Substitutions in a minibinder against a DUF2750 protein

The target was a DUF2750 domain-containing protein from Alteromonadaceae.

Target sequence: MNETHQALLEFANKIKQSQTMWGLTADEAEEDWVVVDSQEFENTEVLLVWSSQQAAQATCTDEWADYKPTSIPVAEYFDFWLEELGKDGVRIGTDWQDDQHNTEAEMVELARVLVESGVYQDQ

Starting binder sequence: SYRRRFDAIAEARNGWSPEYLERSRQNQLALLREARREGDTALAARLESVLRRKFGMTPEELAAQ

The structures and binding effects described here, however plausible, were all computed rather than measured.

1. Changing binder arginine 5 to histidine and arginine 53 to tyrosine was predicted to be damaging, so the starting design remained the baseline. His5 still lay against target Glu31 but lost the salt bridge to it, and Tyr53 found nothing to replace the bridge to target Asp79. Removing positive charge beside these carboxylates may explain the decline.

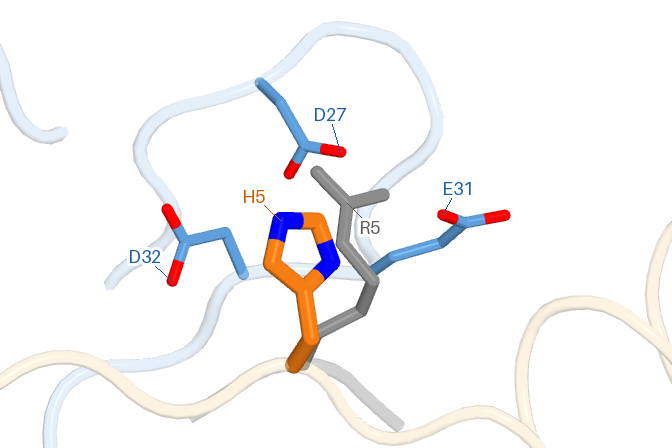
Binder arginine 5 to histidine near target Glu31 and Asp32, with the old side chain gray, the new one orange and target residues blue. Only one of the repeated predictions is pictured each time, with dashes for its possible hydrogen bonds; the text follows the consensus of the predictions, so the two can differ.

2. A variant with isoleucine 9 to phenylalanine, arginine 23 to aspartate, leucine 47 to methionine and lysine 54 to tyrosine was expected to be a much weaker binder. It could not be placed reliably on the target. In the baseline, Ile9 rested against target Phe80 and Trp81, and Arg23 paired with target Glu84, so crowding and charge repulsion were possible causes.

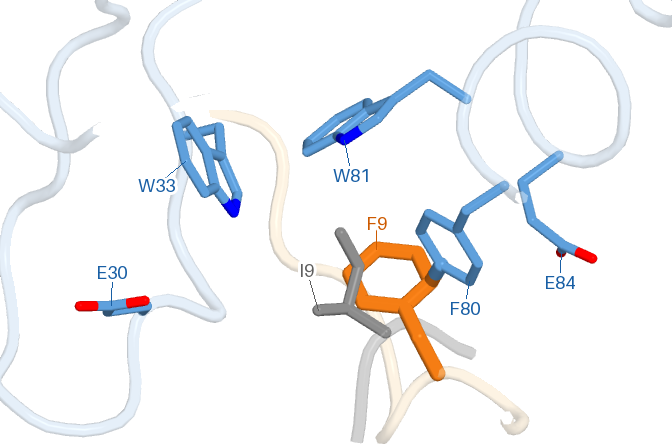
Binder isoleucine 9 to phenylalanine near target Trp33, Phe80 and Trp81.

3. Tyrosine 2 to phenylalanine with arginine 23 to lysine was expected to give a weaker binder. Phe2 kept the backbone hydrogen bond to target Val35 but, lacking a hydroxyl, lost the hydrogen bonds to target Asp37 and Glu45. The shorter Lys23 did not maintain the salt bridge to target Glu84. Both substitutions were conservative, yet each removed polar contacts.

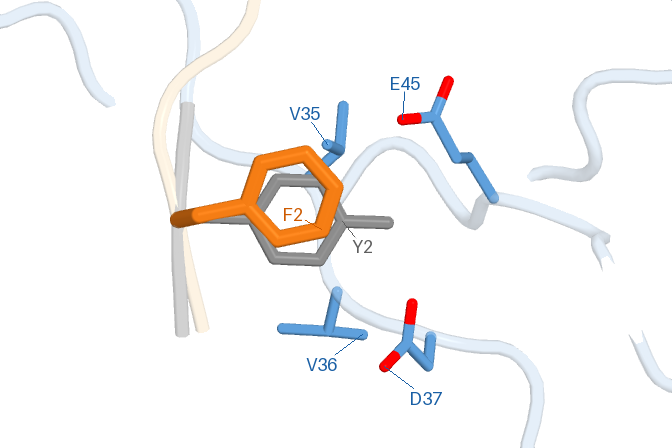
Binder tyrosine 2 to phenylalanine beside target Val35, Asp37 and Glu45.

4. Together, arginine 13 to methionine and valine 50 to arginine were predicted to be severely damaging. No dependable model of the complex emerged. Arg13 had formed salt bridges with target Glu30 and Glu76, which methionine cannot do, and Val50 had rested on target Phe78, a nonpolar site that may suit a long, charged side chain poorly.

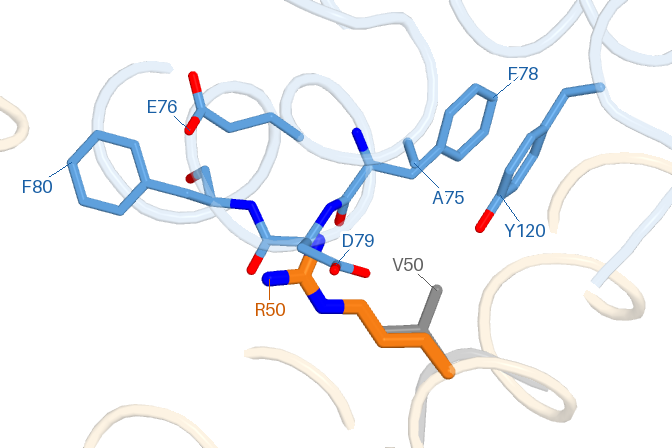
Binder valine 50 to arginine, overlaid on the baseline pose near target Phe78, Asp79 and Tyr120.

5. Glutamine 28 to tyrosine and alanine 42 to arginine were predicted to be advantageous, and both entered the new baseline. Tyr28 preserved glutamine's hydrogen bonds to the target backbone at Phe78 and Asp79 and also reached that of Phe80. Where Ala42 had only grazed target Val115, Arg42 lay along Val115 and Glu116 and hydrogen-bonded to the latter's backbone. Greater reach at either position may have outweighed the loss of salt bridges from binder Arg13 to target Glu76 and from binder Arg23 to target Glu84.

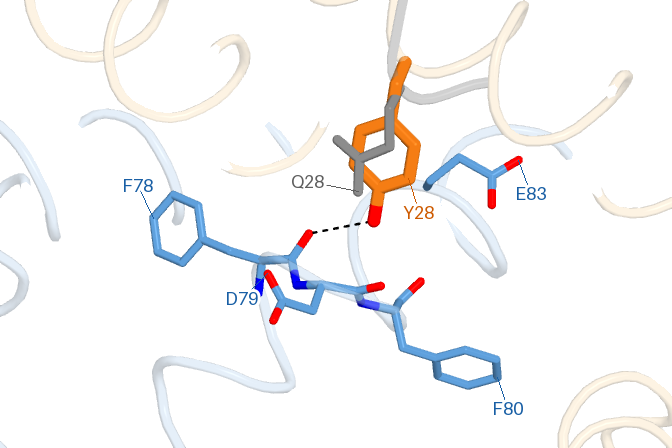
Binder glutamine 28 to tyrosine among target Phe78, Asp79, Phe80 and Glu83.

6. Combining tyrosine 2 to leucine, arginine 4 to tyrosine, tyrosine 28 to tryptophan and arginine 46 to aspartate was expected to make a far weaker binder than the new baseline. Its placement was uncertain, leaving only the old contacts as clues. The substitutions removed the Tyr2 hydroxyl that bonded to target Glu45 and the Arg4 charge that paired with target Glu45 and Asp88. They also put a carboxylate where Arg46 had met the largely nonpolar target residues Phe78, Val115 and Tyr120.

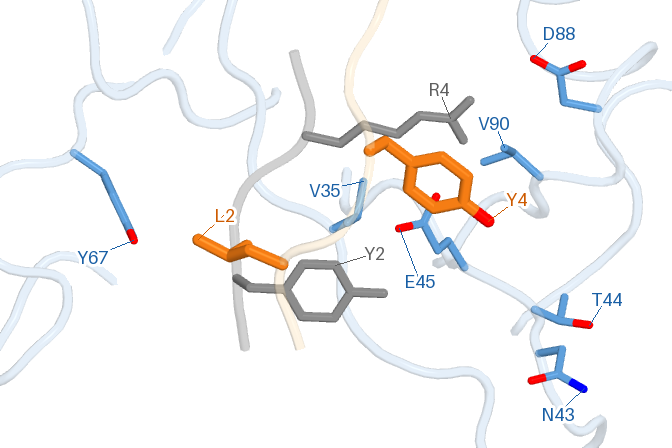
Binder arginine 4 to tyrosine and tyrosine 2 to leucine, overlaid on the baseline pose near target Val35, Glu45 and Asp88.

7. Tyrosine 2 to arginine with arginine 42 to leucine was predicted to be tolerated, but offered no clear gain and was not kept. Arg2 moved to target Val34, Val36 and Trp64, while binder Arg3 took over the backbone bond to target Val35 and formed a salt bridge with target Asp37. This rearrangement may have compensated for the missing tyrosine. Leu42 stayed on target Val115 but let go of Glu116.

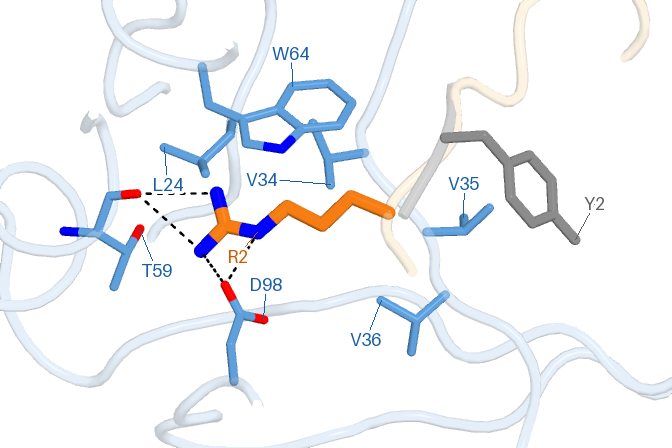
Binder tyrosine 2 to arginine near target Val34, Val36, Thr59 and Trp64.

8. With tyrosine 20 to serine and serine 24 to histidine, the variant was expected to bind about as well as the baseline, which was retained. Ser20 lost the hydrogen bond to target Glu84. His24 kept serine's hydrogen bond to target Glu83 and added packing against it, so a small gain may have balanced a small loss.

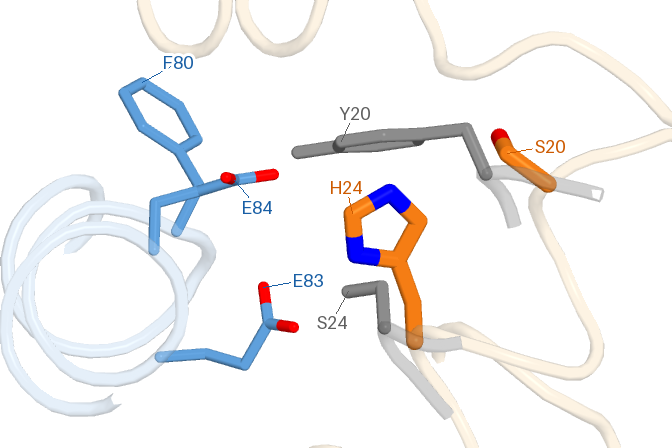
Binder serine 24 to histidine and tyrosine 20 to serine beside target Phe80, Glu83 and Glu84.

9. Isoleucine 9 to leucine, arginine 13 to tryptophan, tyrosine 28 to proline and leucine 31 to arginine were predicted to be highly damaging as a set. The model gave no trustworthy binding position. Proline could not reproduce Tyr28's hydrogen bonds to the target backbone and may have disturbed the binder's second helix. Arg31 also introduced charge where leucine had made a hydrophobic contact with target Leu82.

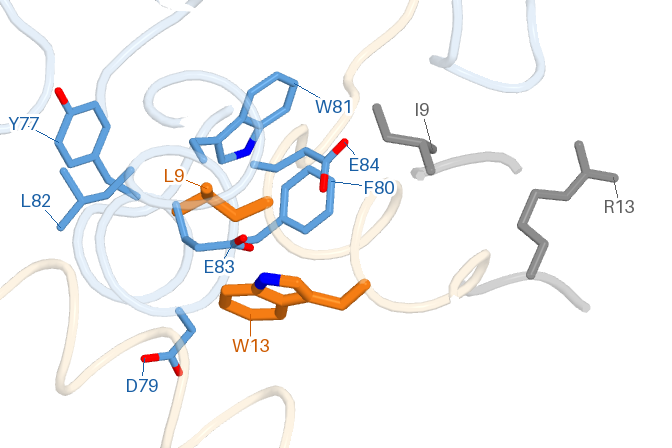
Binder isoleucine 9 to leucine and arginine 13 to tryptophan, overlaid on the baseline pose near target Phe80 and Trp81.

10. Changing arginine 4 to proline, arginine 5 to proline, leucine 43 to histidine and alanine 45 to valine was expected to yield a much weaker binder. The complex could not be modelled with confidence. Arg4 had paired its backbone with target Trp33, and proline, with its constrained ring and no amide hydrogen, probably disrupted that strand. Neither proline could supply the arginines' salt bridges to target Glu31, Glu45 and Asp88.

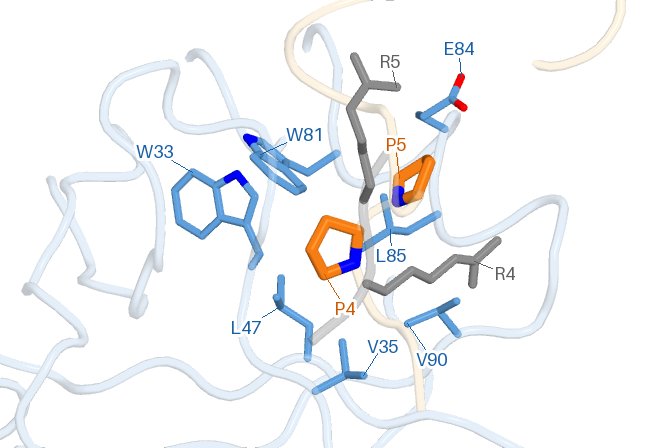
Binder arginines 4 and 5 to proline, overlaid on the baseline pose near target Trp33 and Val35.

11. The combination of arginine 5 to leucine, phenylalanine 6 to isoleucine, leucine 31 to histidine and leucine 43 to phenylalanine was predicted to be very damaging. The binder shifted: Ile6 paired its backbone with target Trp33 instead of Glu31, and binder Tyr2 lost its backbone bond to target Val35. Leu5 gave up the salt bridge to target Glu31, and His31 left target Leu82 for Val108. Phe43 touched more of the target than leucine had, but the extra packing apparently did not make up for the displaced interface.

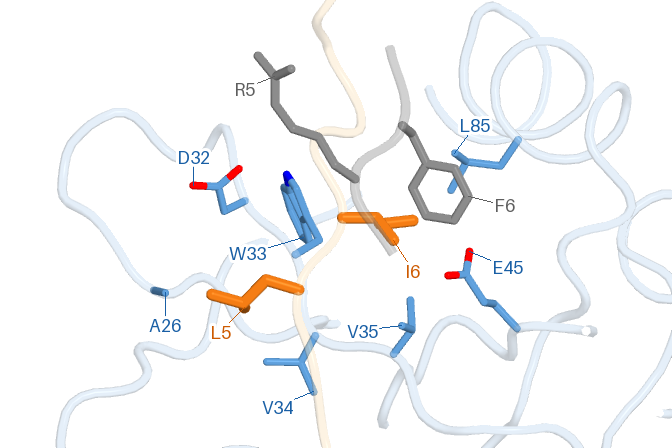
Binder phenylalanine 6 to isoleucine and arginine 5 to leucine near target Trp33, Val34 and Val35, with the old binder overlaid on the new pose.

12. A variant carrying leucine 31 to valine, leucine 43 to valine, arginine 46 to glutamine and valine 50 to isoleucine was expected to be a far weaker binder. Again the binder slid. Val31 moved from target Leu82 to Ala111 and Arg112, Val43 moved on to target Val115 and Glu116, and neither Gln46 nor Ile50 retained contact with target Phe78. Side-chain length and shape, beyond hydrophobicity alone, seemed to set where these helices sat.

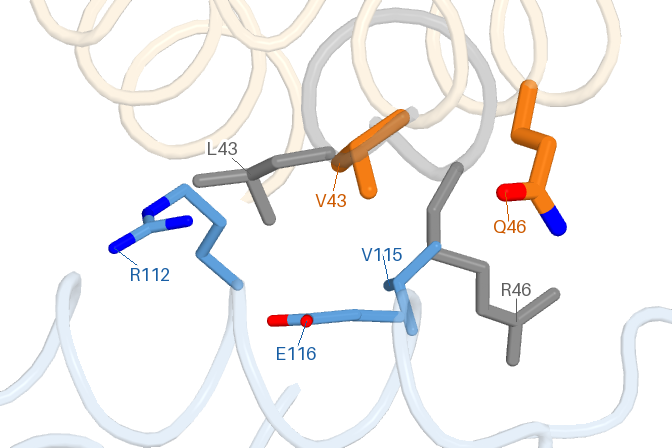
Binder leucine 43 to valine and arginine 46 to glutamine near target Arg112, Val115 and Glu116, with the old binder overlaid on the new pose.

13. Arginine 3 to valine with arginine 53 to phenylalanine was predicted to be strongly damaging. Val3 kept contact with target Asp32 and Tyr67 and traded Ala26 for Trp33 and Val34, whereas Phe53 lost the salt bridge to target Asp79 and found no lasting partner. Binder Arg4 also lost its bridge to target Asp88, and binder Phe6 its backbone bond to target Glu31. The contacts did not clearly explain so large a decline.

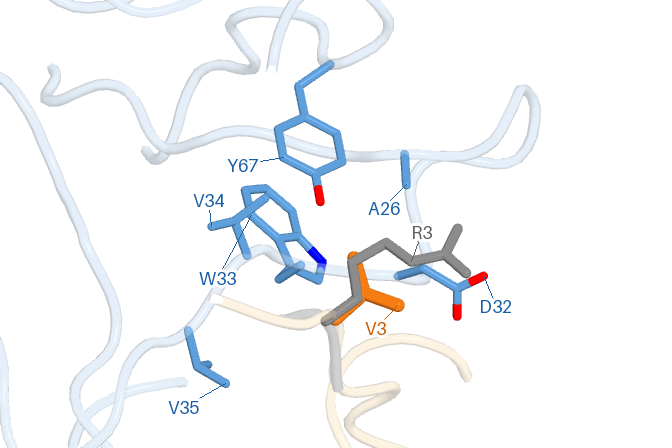
Binder arginine 3 to valine near target Asp32, Trp33, Val34 and Tyr67.

14. Changing arginine 3 to histidine and lysine 54 to histidine was expected to produce a weaker binder. His3 added a hydrogen bond to target Asp32 and contact with Val34. His54 bonded to target Asp79 but no longer to its backbone, and binder Val50 came away from target Phe78. Since histidine is mostly neutral, reduced attraction to this acidic surface may have outweighed the new contacts.

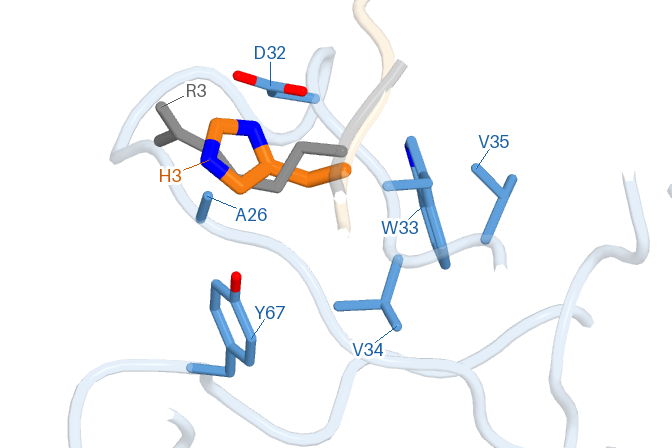
Binder arginine 3 to histidine near target Ala26, Asp32, Val34 and Tyr67.

15. Phenylalanine 6 to leucine, isoleucine 9 to tyrosine, arginine 13 to valine and lysine 54 to glutamate were together predicted to be severely damaging. No reliable arrangement was found. Phe6 and Ile9 had shared the patch formed by target Trp33 and Trp81, which tyrosine may have crowded. Val13 could not keep the salt bridge to target Glu31, and Glu54 would have brought negative charge toward target Asp79.

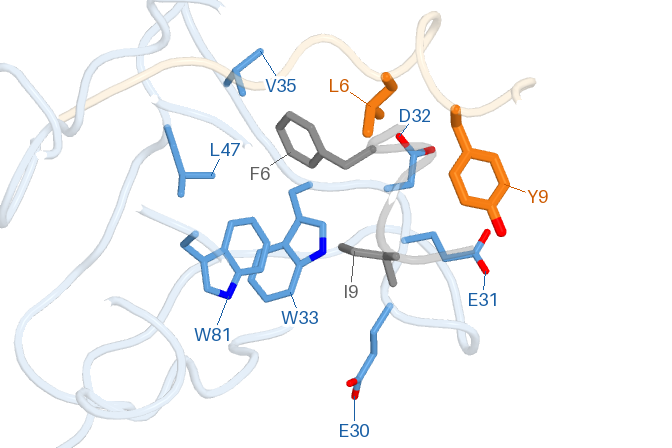
Binder phenylalanine 6 to leucine and isoleucine 9 to tyrosine, overlaid on the baseline pose near target Glu31, Trp33 and Trp81.

16. With arginine 4 to leucine, arginine 5 to glutamine, serine 24 to arginine and arginine 42 to isoleucine, the design was expected to be a much weaker binder. Leu4 kept the backbone bond to target Trp33, but the strand lost its salt bridges to target Glu31, Glu45 and Asp88. Ile42 no longer bonded to the backbone of target Glu116. A new salt bridge from Arg24 to target Glu83 was apparently too little compensation.

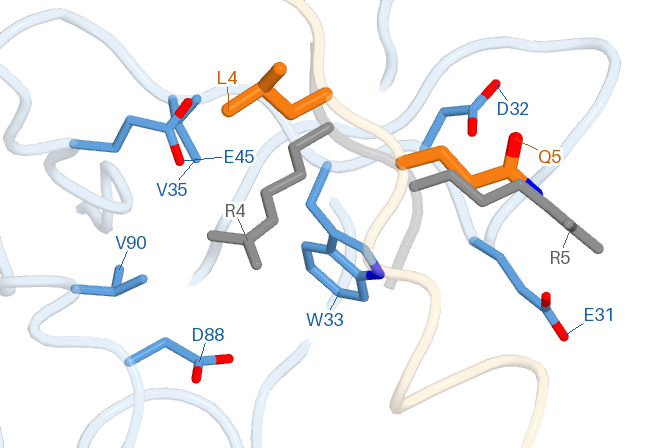
Binder arginine 4 to leucine and arginine 5 to glutamine near target Glu31, Trp33, Glu45 and Asp88.

17. Arginine 3 to leucine, arginine 4 to isoleucine, phenylalanine 6 to leucine and arginine 53 to tyrosine were predicted to be tolerated, leaving the baseline in place. Ile4 lost the salt bridges to target Glu45 and Asp88, and Tyr53 the bridge to target Asp79. However, the strand's backbone bonds held, Leu3 gained target Val34, Ile4 gained target Leu85, and Leu6 stayed on target Trp33 and Trp81. This packing, with a new bridge from binder Arg5 to target Asp32, may have offset the lost charges. Neither Arg4 nor Arg53 therefore appeared indispensable.

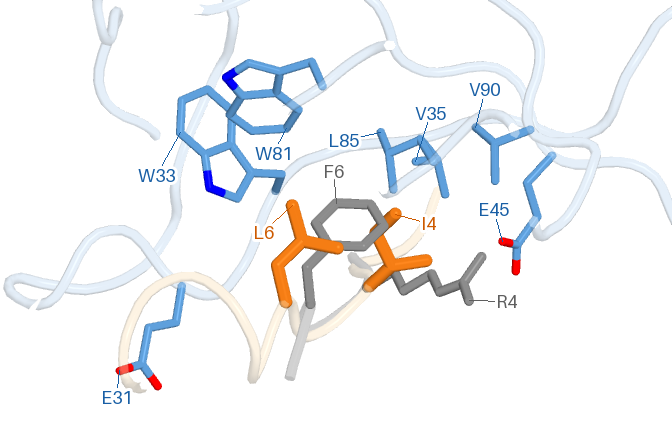
Binder arginine 4 to isoleucine and phenylalanine 6 to leucine among target Trp33, Val35, Trp81 and Leu85.

18. Pairing arginine 13 to asparagine with lysine 54 to threonine was predicted to be highly damaging. The binder adopted a different pose altogether. Asn13 lost the salt bridge to target Glu31 and only brushed Asp79, while Thr54 sat by target Val108 and Arg112 instead of the Asp79 backbone. One or both of the long, basic side chains had probably helped orient the binder.

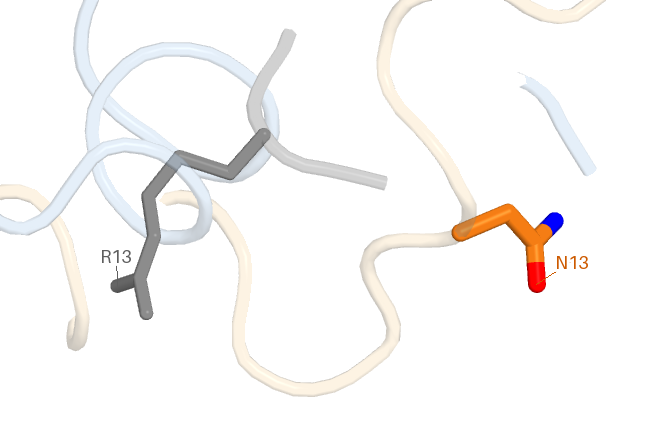
Binder arginine 13 to asparagine, with the old binder overlaid on the new pose and no target residue close enough to draw.

19. A variant with arginine 3 to valine, tyrosine 28 to histidine, glutamate 34 to arginine and arginine 46 to alanine was expected to be a stronger binder and became the baseline. Glu34 had lacked a steady partner, whereas Arg34 formed a salt bridge with target Glu106, despite the like charge of target Arg112 nearby. His28 kept the hydrogen bonds to the target backbone at Phe78 and Asp79, and Ala46 retained only target Tyr120. Val3 lay against target Asp32, Trp33, Val34 and Tyr67, as it had in variant 13, so that packing alone did not ensure a gain. The charge reversal was a plausible contributor, but no substitution was tested alone.

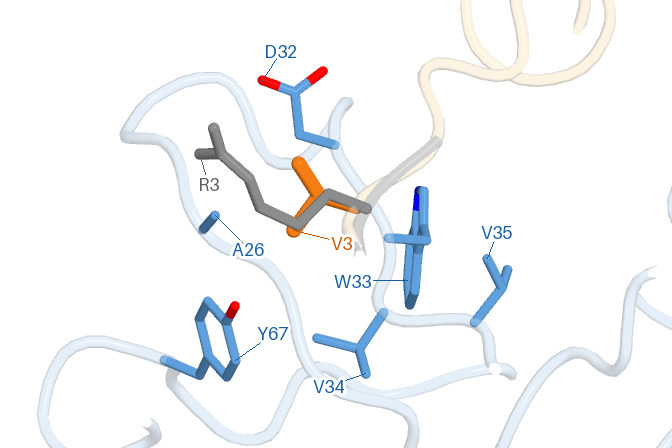
Binder arginine 3 to valine beside target Asp32, Trp33, Val34 and Tyr67.

Variant 19 was the best design overall and was expected to be a much stronger binder than the start, with a confidently modelled interface. It carried Val3, His28, Arg34 and Ala46, along with Arg42 from variant 5.

Final binder sequence: SYVRRFDAIAEARNGWSPEYLERSRQNHLALLRRARREGDTRLAAALESVLRRKFGMTPEELAAQ

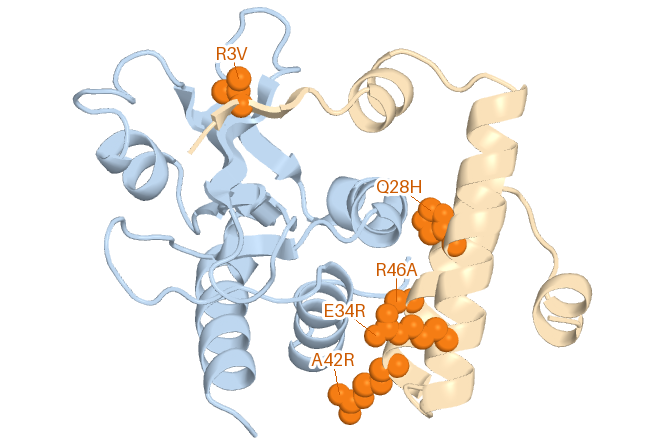
The final complex, with the target pale blue, the binder pale orange and side chains that differ from the start shown as orange spheres.

The predictions favored a binder that paired a short strand with the target, covered its hydrophobic patches and met the surrounding carboxylates with positive charge. Because substitutions always came in groups, the preference at each position was an inference. In the binder's strand, Tyr2 and Arg4 made backbone bonds to target Val35 and Trp33 while their side chains engaged target Glu45. Binder position 3 could be hydrophobic, as could position 4 in one combination, but every variant that replaced Arg5 fared worse.

For packing, the predictions favored binder Phe6 (or, in one setting, leucine) and Ile9 over target Trp33, Phe80, Trp81 and Leu85, with binder Leu31 on target Leu82 and binder Leu43 on target Ala111. Binder position 28 suited a hydrogen-bond donor able to reach the target backbone at Phe78 and Asp79. Long, basic side chains were favored at binder positions 13, 34, 42 and 54, facing target Glu76, Glu106, Glu116 and Asp79 respectively, while binder position 46 could be small.

The predictions disfavored variants that put proline in the binder's strand or second helix, reshaped its Ile9, Leu31, Leu43 or Val50, replaced its Arg13 or Lys54, or added acidic side chains facing this already acidic surface.